A tryptophan on a loop stood out from a site otherwise made largely of a nonpolar helix face, a neighboring stretch of loop and the first turn of another helix. It belonged to the target, a Rap1a immunity protein domain-containing protein from Devosia psychrophila, and facing it was a helical minibinder of 73 residues.

Target sequence: MKTRSKVLGVLLTAALPISPAQAEPRTMIVTVEELQEDCAGEQQLCLGFVVAVADALEATAWPAKRSCRGNEVQLQEILDYARPLIEEPDANKSDGPAFDYLANAFVEKWPC

Starting binder: MEEQLRELKEILRDIKAGQIERVVDYRFIYALANGYLFASIGEGRKELEEVAKEVIALAAKFVEENAGQDDSQ

The predicted pose of the binder on its target:
Amino acid sequence: MKTRSKVLGVLLTAALPISPAQAEPRTMIVTVEELQEDCAGEQQLCLGFVVAVADALEATAWPAKRSCRGNEVQLQEILDYARPLIEEPDANKSDGPAFDYLANAFVEKWPC
Amino acid sequence: MEEQLRELKEILRDIKAGQIERVVDYRFIYALANGYLFASIGEGRKELEEVAKEVIALAAKFVEENAGQDDSQ
């Protein structure tokens, strides 16, 4: 019995460190607090997220925000600007979307 | 590690089923999937890399096709 087996497996392992839920799927919305945690422990994930926000502001007509970086702005400069914003975020923004938090900063840094 | 792959596969499934309809959600998905793409390349995780690329492409396409539907500020 498939359903019973799964339930029984969870109950039988209650004394083990493995929880019934294993791990929750990451939600589609990454908060500033979650990005801070990811950047502390998952450096490539952090890099990909930050780069994606920066590119979205330049490469498409994303409706809310645009930045105007010149060709001379290198990836490292973007990361160096973003790092302190992520490591010490505004406390009133920690629960908000990381995308918008970074996007606002990038638009301000590289205005059109 | 397999949780990242499962998460992206669920997102991909939901996109293909038309369950994600807000442009702002695709903006968030785009950034998340790029994070997983970069992580997958650094770790040599080919399946995660391929799923992340597909999610990125679908999210970018949706945003481009629906640019006027932002629930913007």

That tryptophan, Trp62, began in contact with the binder's Arg27, Tyr30 and Val63. The binder's second helix supplied most of the interface, lying across target residues that included Leu45, Gly48, Phe49, Ala52 and Phe99. All structures here were modelled, and all effects on binding were predicted from those models rather than measured. Each round made one change to the incumbent, the best design so far.

The first round changed Asn34 to His in the binder's second helix, and predicted binding was greatly reduced. The asparagine had rested against the target's Ala52. With histidine, the binder could not be placed reliably, so there were no new contacts to interpret. The ring may have been too large for a spot so near the target helix.

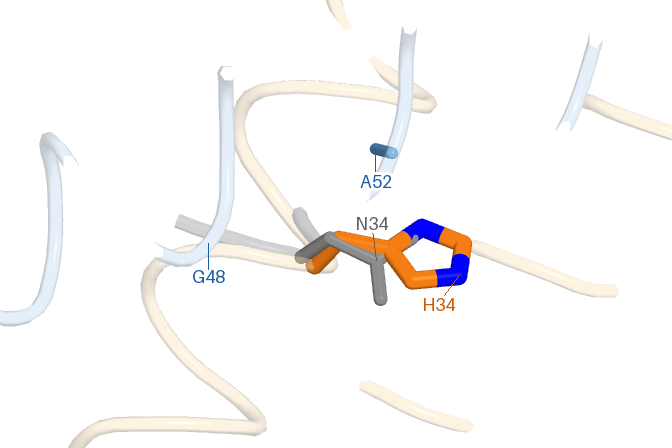
Asn34 to His near the target's Gly48 and Ala52, with the old side chain in gray, the new one in orange and target residues in blue. Dashes in these pictures mark polar contacts in a single prediction; the text follows the consensus of the predictions, so the two can differ.

Asp70 to Ala, in the binder's tail, was predicted to be beneficial. Neither residue kept a steady hold on the target, so the contacts did not explain the gain from removing this negative charge. The Ala70 design became the incumbent.

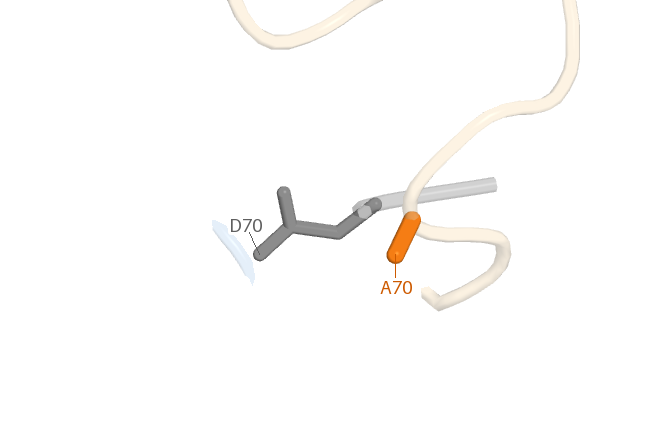
Asp70 to Ala, with the old binder laid onto the new pose and no target residue near enough to draw.

Next came Phe28 to Asp in the second helix, which greatly improved predicted binding. The phenylalanine had lain against the target's Ile29, Pro97 and Phe99. Aspartate touched Ile29, Val30 and Pro97 and formed hydrogen bonds to the target backbone at Val30, Ala98 and Phe99. The last two sat at the start of a helix, where backbone NH groups lack their usual partners, so a carboxylate probably supplied something the ring could not.

The binder also shifted. Its Gln19 gained a backbone-to-backbone hydrogen bond with the target's Arg26, and its Glu21 and Arg22 met the target's Pro25 and Thr27, while its Ala39 and Ala67 left the target's Leu45 and Ala61. Asp28 was carried forward.

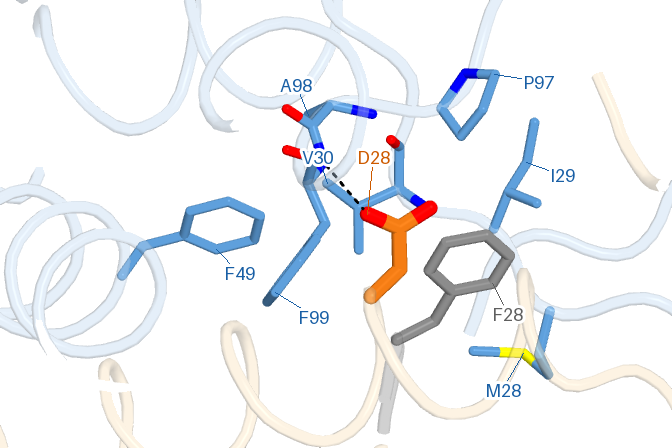
Phe28 to Asp among target residues including Ile29, Val30, Pro97, Ala98 and Phe99.

In the third helix, Val63 to Trp was predicted to be strongly deleterious. Both side chains touched the target's Trp62, but elsewhere the binder's Val24 and Asp28 came away from the target's Pro97, and Asp28 lost its hydrogen bond to Ala98. Making room for the large ring may have disturbed the seating of the second helix. Valine stayed.

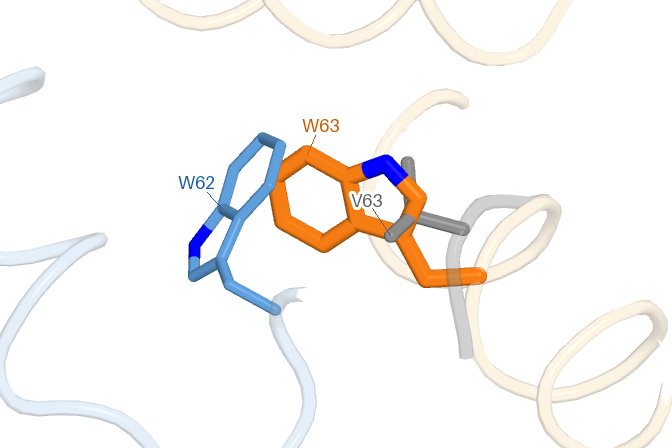
Val63 to Trp beside the target's Trp62, with the old binder laid onto the new pose.

Changing Glu21 to Gln, in the loop after the binder's first helix, left predicted binding essentially unchanged. Glutamine has nearly the shape of glutamate and lay against the target's Pro25 as well, suggesting that this contact did not need a negative charge. The incumbent kept Glu21.

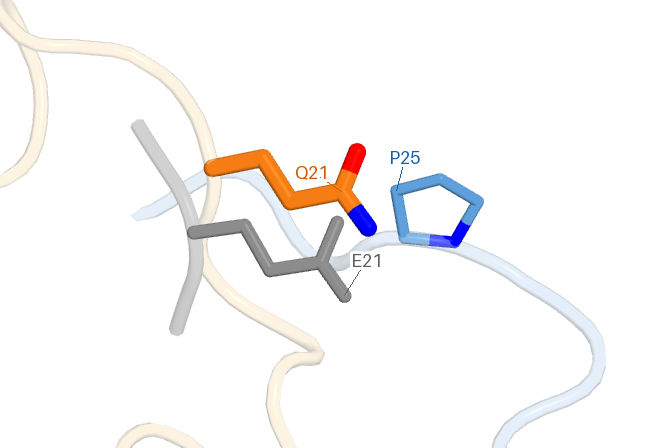
Glu21 to Gln next to the target's Pro25.

With Gln4 to Tyr in the first helix, predicted binding was improved. Glutamine had only grazed the target's Glu42, whereas tyrosine leaned against it and formed a hydrogen bond. A long, rigid side chain tipped with a hydroxyl seemed well suited to reaching this acidic residue. The binder's Ala39 also met the target's Gln44, although its Tyr30 left the target's Ala52. Tyr4 joined Asp28 and Ala70 in the incumbent.

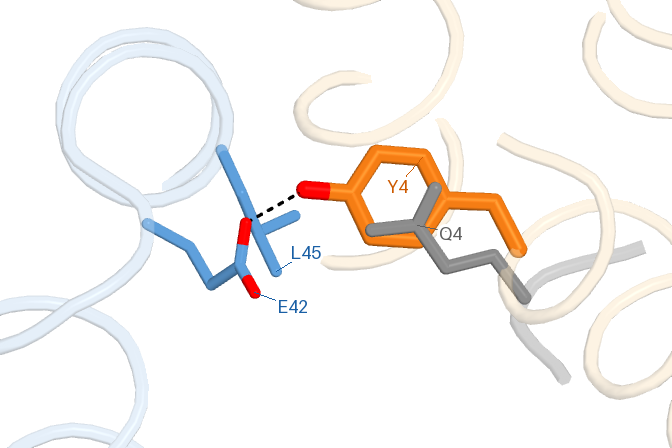
Gln4 to Tyr with the target's Glu42 and Leu45.

Glu21 to Lys reduced predicted binding and was discarded. Unlike glutamate and glutamine, lysine made no lasting contact with the target's Pro25. The binder's Arg13 also came close to the target's Arg26, another positive charge, and despite some new packing elsewhere, its Ala31 and Leu32 lost the target's Phe99 and Phe49, respectively. The position apparently tolerated losing its charge better than having it reversed.

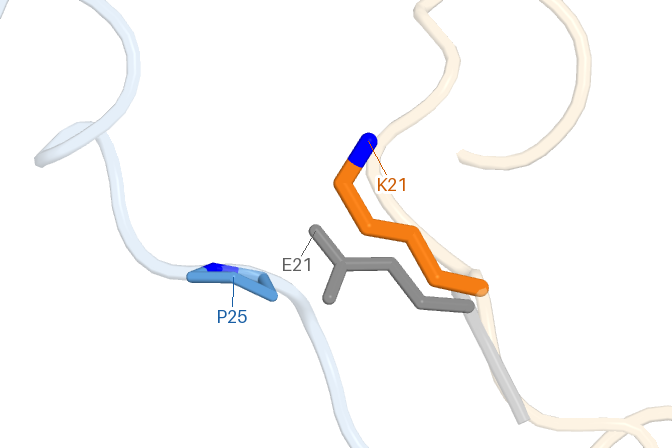
Glu21 to Lys near the target's Pro25.

The next round changed Asp28 to Asn, which was predicted to be deleterious. Asparagine kept the hydrogen bonds to the target backbone at Ala98 and Phe99 and the contact with Val30, but traded Pro97 for Ile29. The binder's Arg27 also lost the target's Trp62. A neutral amide was probably a weaker partner than a carboxylate for the partially positive end of a helix.

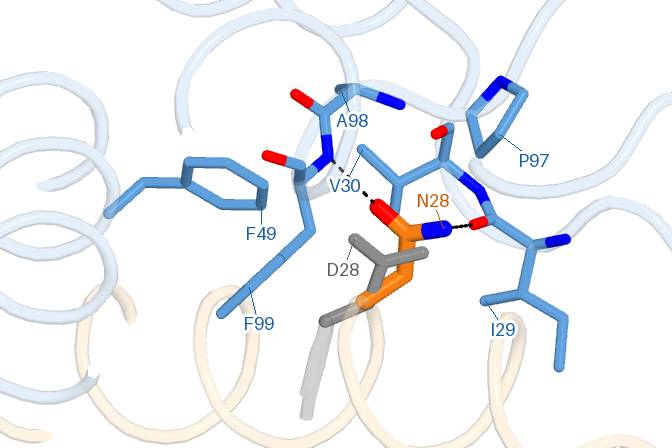
Asp28 to Asn with the target's Ile29, Val30, Pro97, Ala98 and Phe99.

At the same position, Asp28 to Pro greatly reduced predicted binding. Proline made none of the aspartate's hydrogen bonds and only brushed the target's Met28, Val30, Phe49 and Phe99. The binder shifted, and its Tyr4, Gln19 and Glu21 lost their links to the target's Glu42, Arg26 and Pro25. Besides lacking a side-chain acceptor, proline may have strained the binder's helix.

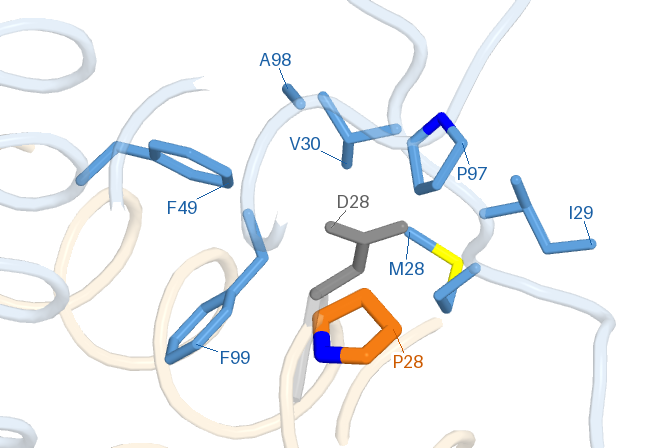
Asp28 to Pro among target residues including Met28, Val30, Phe49 and Phe99.

Farther along the second helix, Gly35 to Asn was predicted to be strongly deleterious. Glycine had skimmed the target helix at Gln44, Leu45, Gly48 and Phe49. Asparagine pressed on the last three and formed hydrogen bonds to their backbone, but the binder's Tyr4 and Gln19 lost their hydrogen bonds and its Glu21 left the target's Pro25. The added side chain may have acted as a wedge, gaining local contacts at the expense of the overall fit.

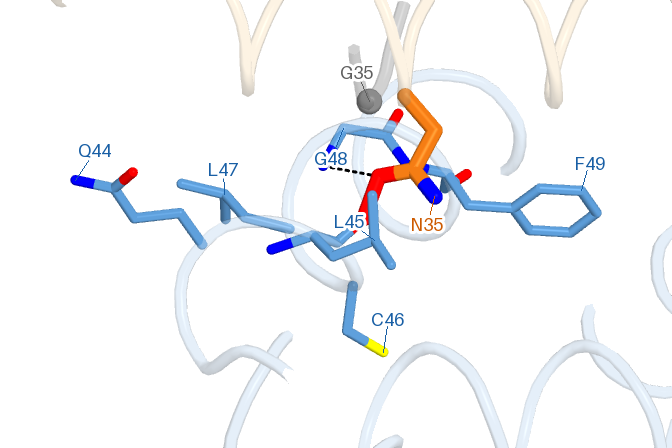
Gly35 to Asn against the target helix from Gln44 to Phe49.

Predicted binding was reduced by Asp14 to Ile in the first helix. Aspartate had formed a salt bridge with the target's Arg26, which isoleucine scarcely reached. With no other contacts gained or lost, the missing charge pair was the likeliest cause, and Asp14 was retained.

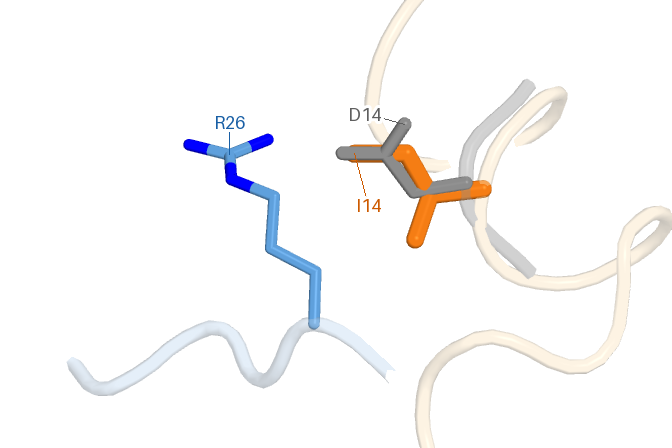
Asp14 to Ile beside the target's Arg26.

Tyr36 to Asp, in the second helix, sharply reduced predicted binding. The tyrosine had lain against the target's Leu45, while aspartate found no steady partner. The binder moved, again losing the links made by its Tyr4, Gln19 and Glu21. A short, charged side chain was presumably a poor substitute for a ring beside leucine. At position 28 a similar swap had found backbone partners, but here it found none.

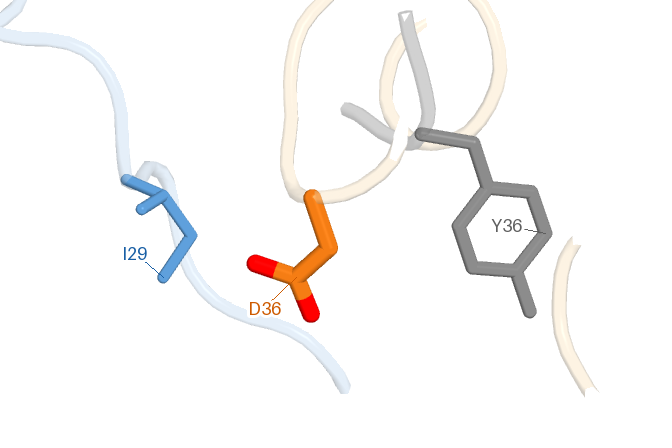
Tyr36 to Asp with the target's Ile29, the old binder laid onto the new pose.

Asp28 to Ile was predicted to be strongly deleterious. Isoleucine nestled against the target's Met28, Ile29 and Val30, but gave up Pro97 and the hydrogen bonds to Ala98 and Phe99, and neighboring contacts rearranged. Like the original phenylalanine, it suggested that nonpolar packing here could not make up for leaving the target's backbone groups without a partner.

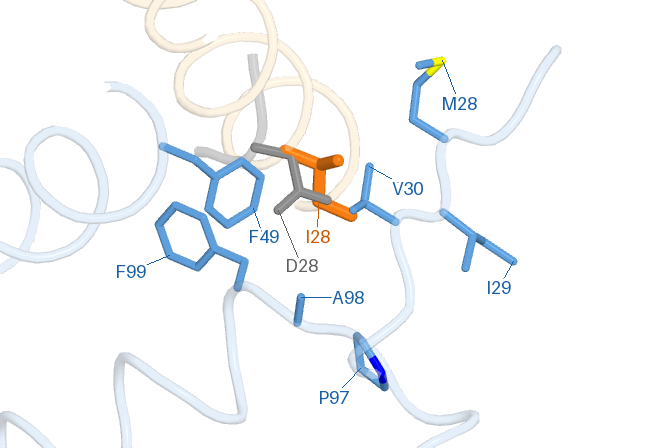
Asp28 to Ile among target residues including Met28, Ile29, Val30, Ala98 and Phe99.

Adding a hydroxyl in the second helix, through Phe38 to Tyr, reduced predicted binding. Phenylalanine had covered the target's Gln44, Leu47 and Gly48, and tyrosine kept the latter two while exchanging Gln44 for Val51. Among several gains and losses elsewhere, the binder's Ala31 left the target's Phe99. This mostly nonpolar patch may have offered the hydroxyl little in return for the water it shed.

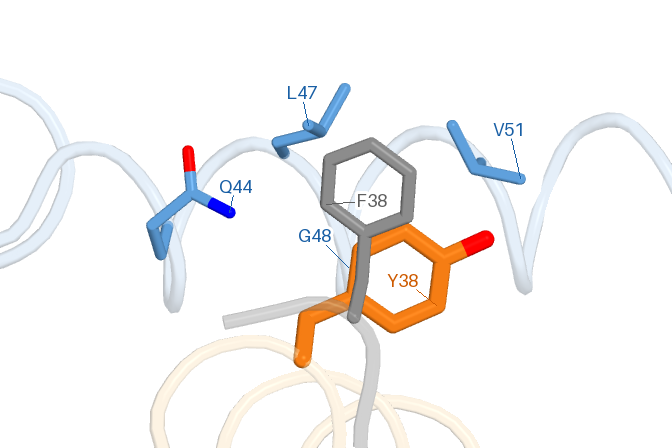
Phe38 to Tyr with the target's Gln44, Leu47, Gly48 and Val51.

Gly35 to Ala was predicted to be deleterious. The new methyl group sat against the target's Leu45, Gly48 and Phe49, which glycine had only skimmed, and the binder's Leu32 lost its contact with Phe49. The penalty was milder than for the larger asparagine, consistent with two helices approaching too closely to leave room for a side chain.

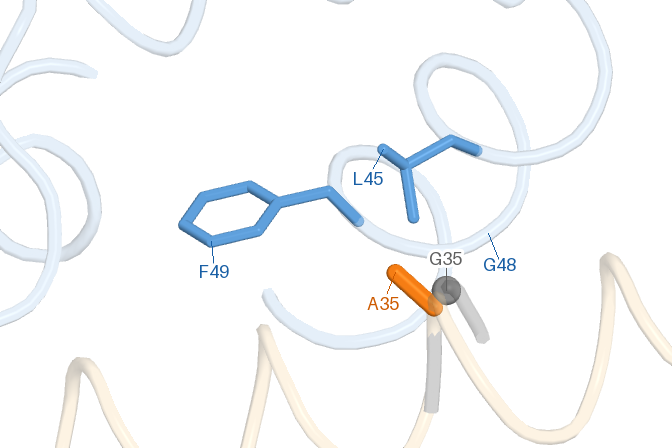
Gly35 to Ala facing the target's Leu45, Gly48 and Phe49.

One helical turn away, Leu32 to Trp reduced predicted binding. Both residues touched the target's Val30 and Phe49, so the contacts gave no clear reason. Leucine may already have filled the available space, and it remained in the incumbent.

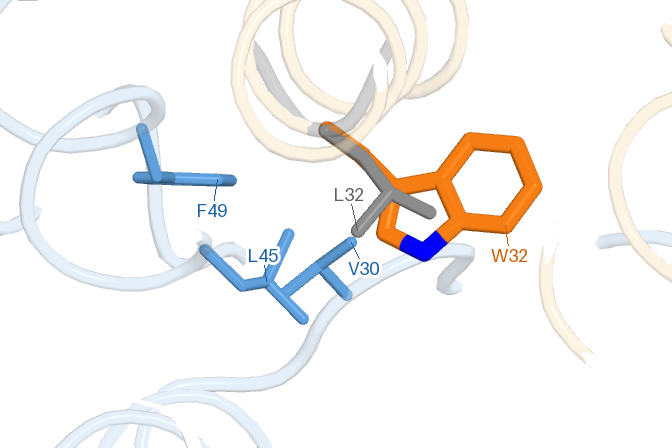
Leu32 to Trp with the target's Val30, Leu45 and Phe49.

Back in the third helix, Val63 to Lys greatly reduced predicted binding. Lysine still reached the target's Trp62, but the binder shifted. Its Tyr30 and Ala39 gained the target's Ala52 and Leu45, while its Gln19, Glu21 and Arg22 lost their links to the target loop from Pro25 to Thr27. A long, charged chain probably sat differently on the tryptophan than compact valine had.

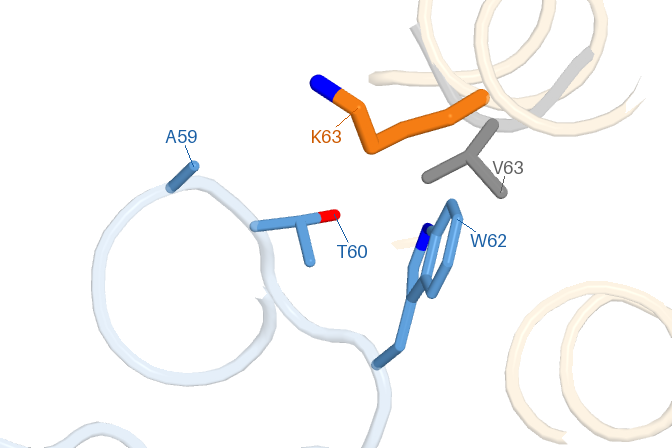
Val63 to Lys near the target's Ala59, Thr60 and Trp62, with the old binder laid onto the new pose.

Val63 to Ala was predicted to be strongly deleterious. Alanine also touched the target's Trp62, yet the binder's Asp25, Ala39 and Ala67 lost the target's Ile29, Gln44 and Pro63, respectively. Since larger, charged and smaller replacements had all fared poorly, valine's particular size and shape may have helped set how the whole binder lay.

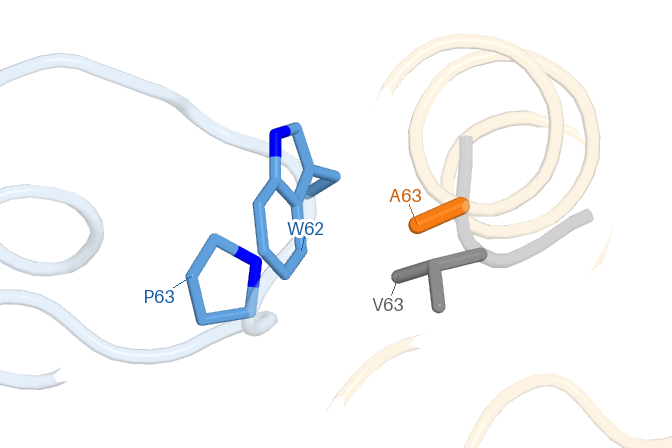
Val63 to Ala beside the target's Trp62 and Pro63, with the old binder laid onto the new pose.

The best design overall therefore carried Gln4 to Tyr, Phe28 to Asp and Asp70 to Ala. Its predicted binding was greatly improved over the start, and its interface was modelled with confidence.

Final binder: MEEYLRELKEILRDIKAGQIERVVDYRDIYALANGYLFASIGEGRKELEEVAKEVIALAAKFVEENAGQADSQ

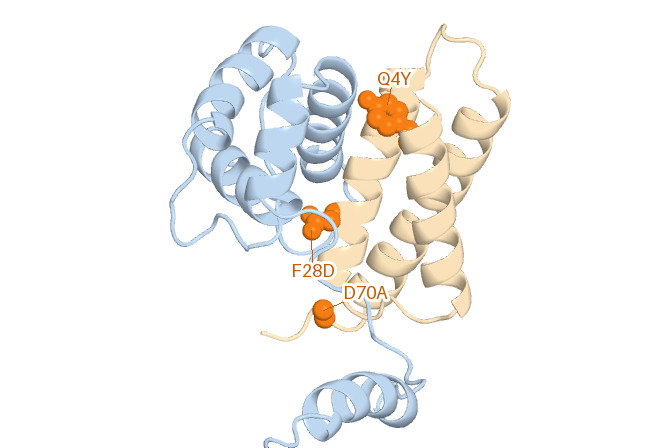
The final complex, with the target in pale blue, the binder in pale orange and side chains that differ from the start as orange spheres.

Above all, the predictions favored an aspartate at binder position 28, hydrogen bonded to the target backbone at Ala98 and Phe99. Asparagine fell short there, and phenylalanine, isoleucine and proline fell far short. Along the target's nonpolar helix face, they favored a close fit from the binder's second helix: glycine at 35, leucine over tryptophan at 32, asparagine over histidine at 34, tyrosine over aspartate at 36 and phenylalanine over tyrosine at 38. Against the target's Trp62, the preferred partner at 63 was a compact, nonpolar valine.

Around the rim, the predictions favored the binder's Tyr4 reaching the target's Glu42, its Asp14 pairing with the target's Arg26, and glutamate or glutamine at 21 beside the target's Pro25. Alanine at 70 helped for no visible reason. The things to avoid were extra bulk where the helices met, a positive charge at 21, and nonpolar replacements for acidic side chains that already had partners on the target.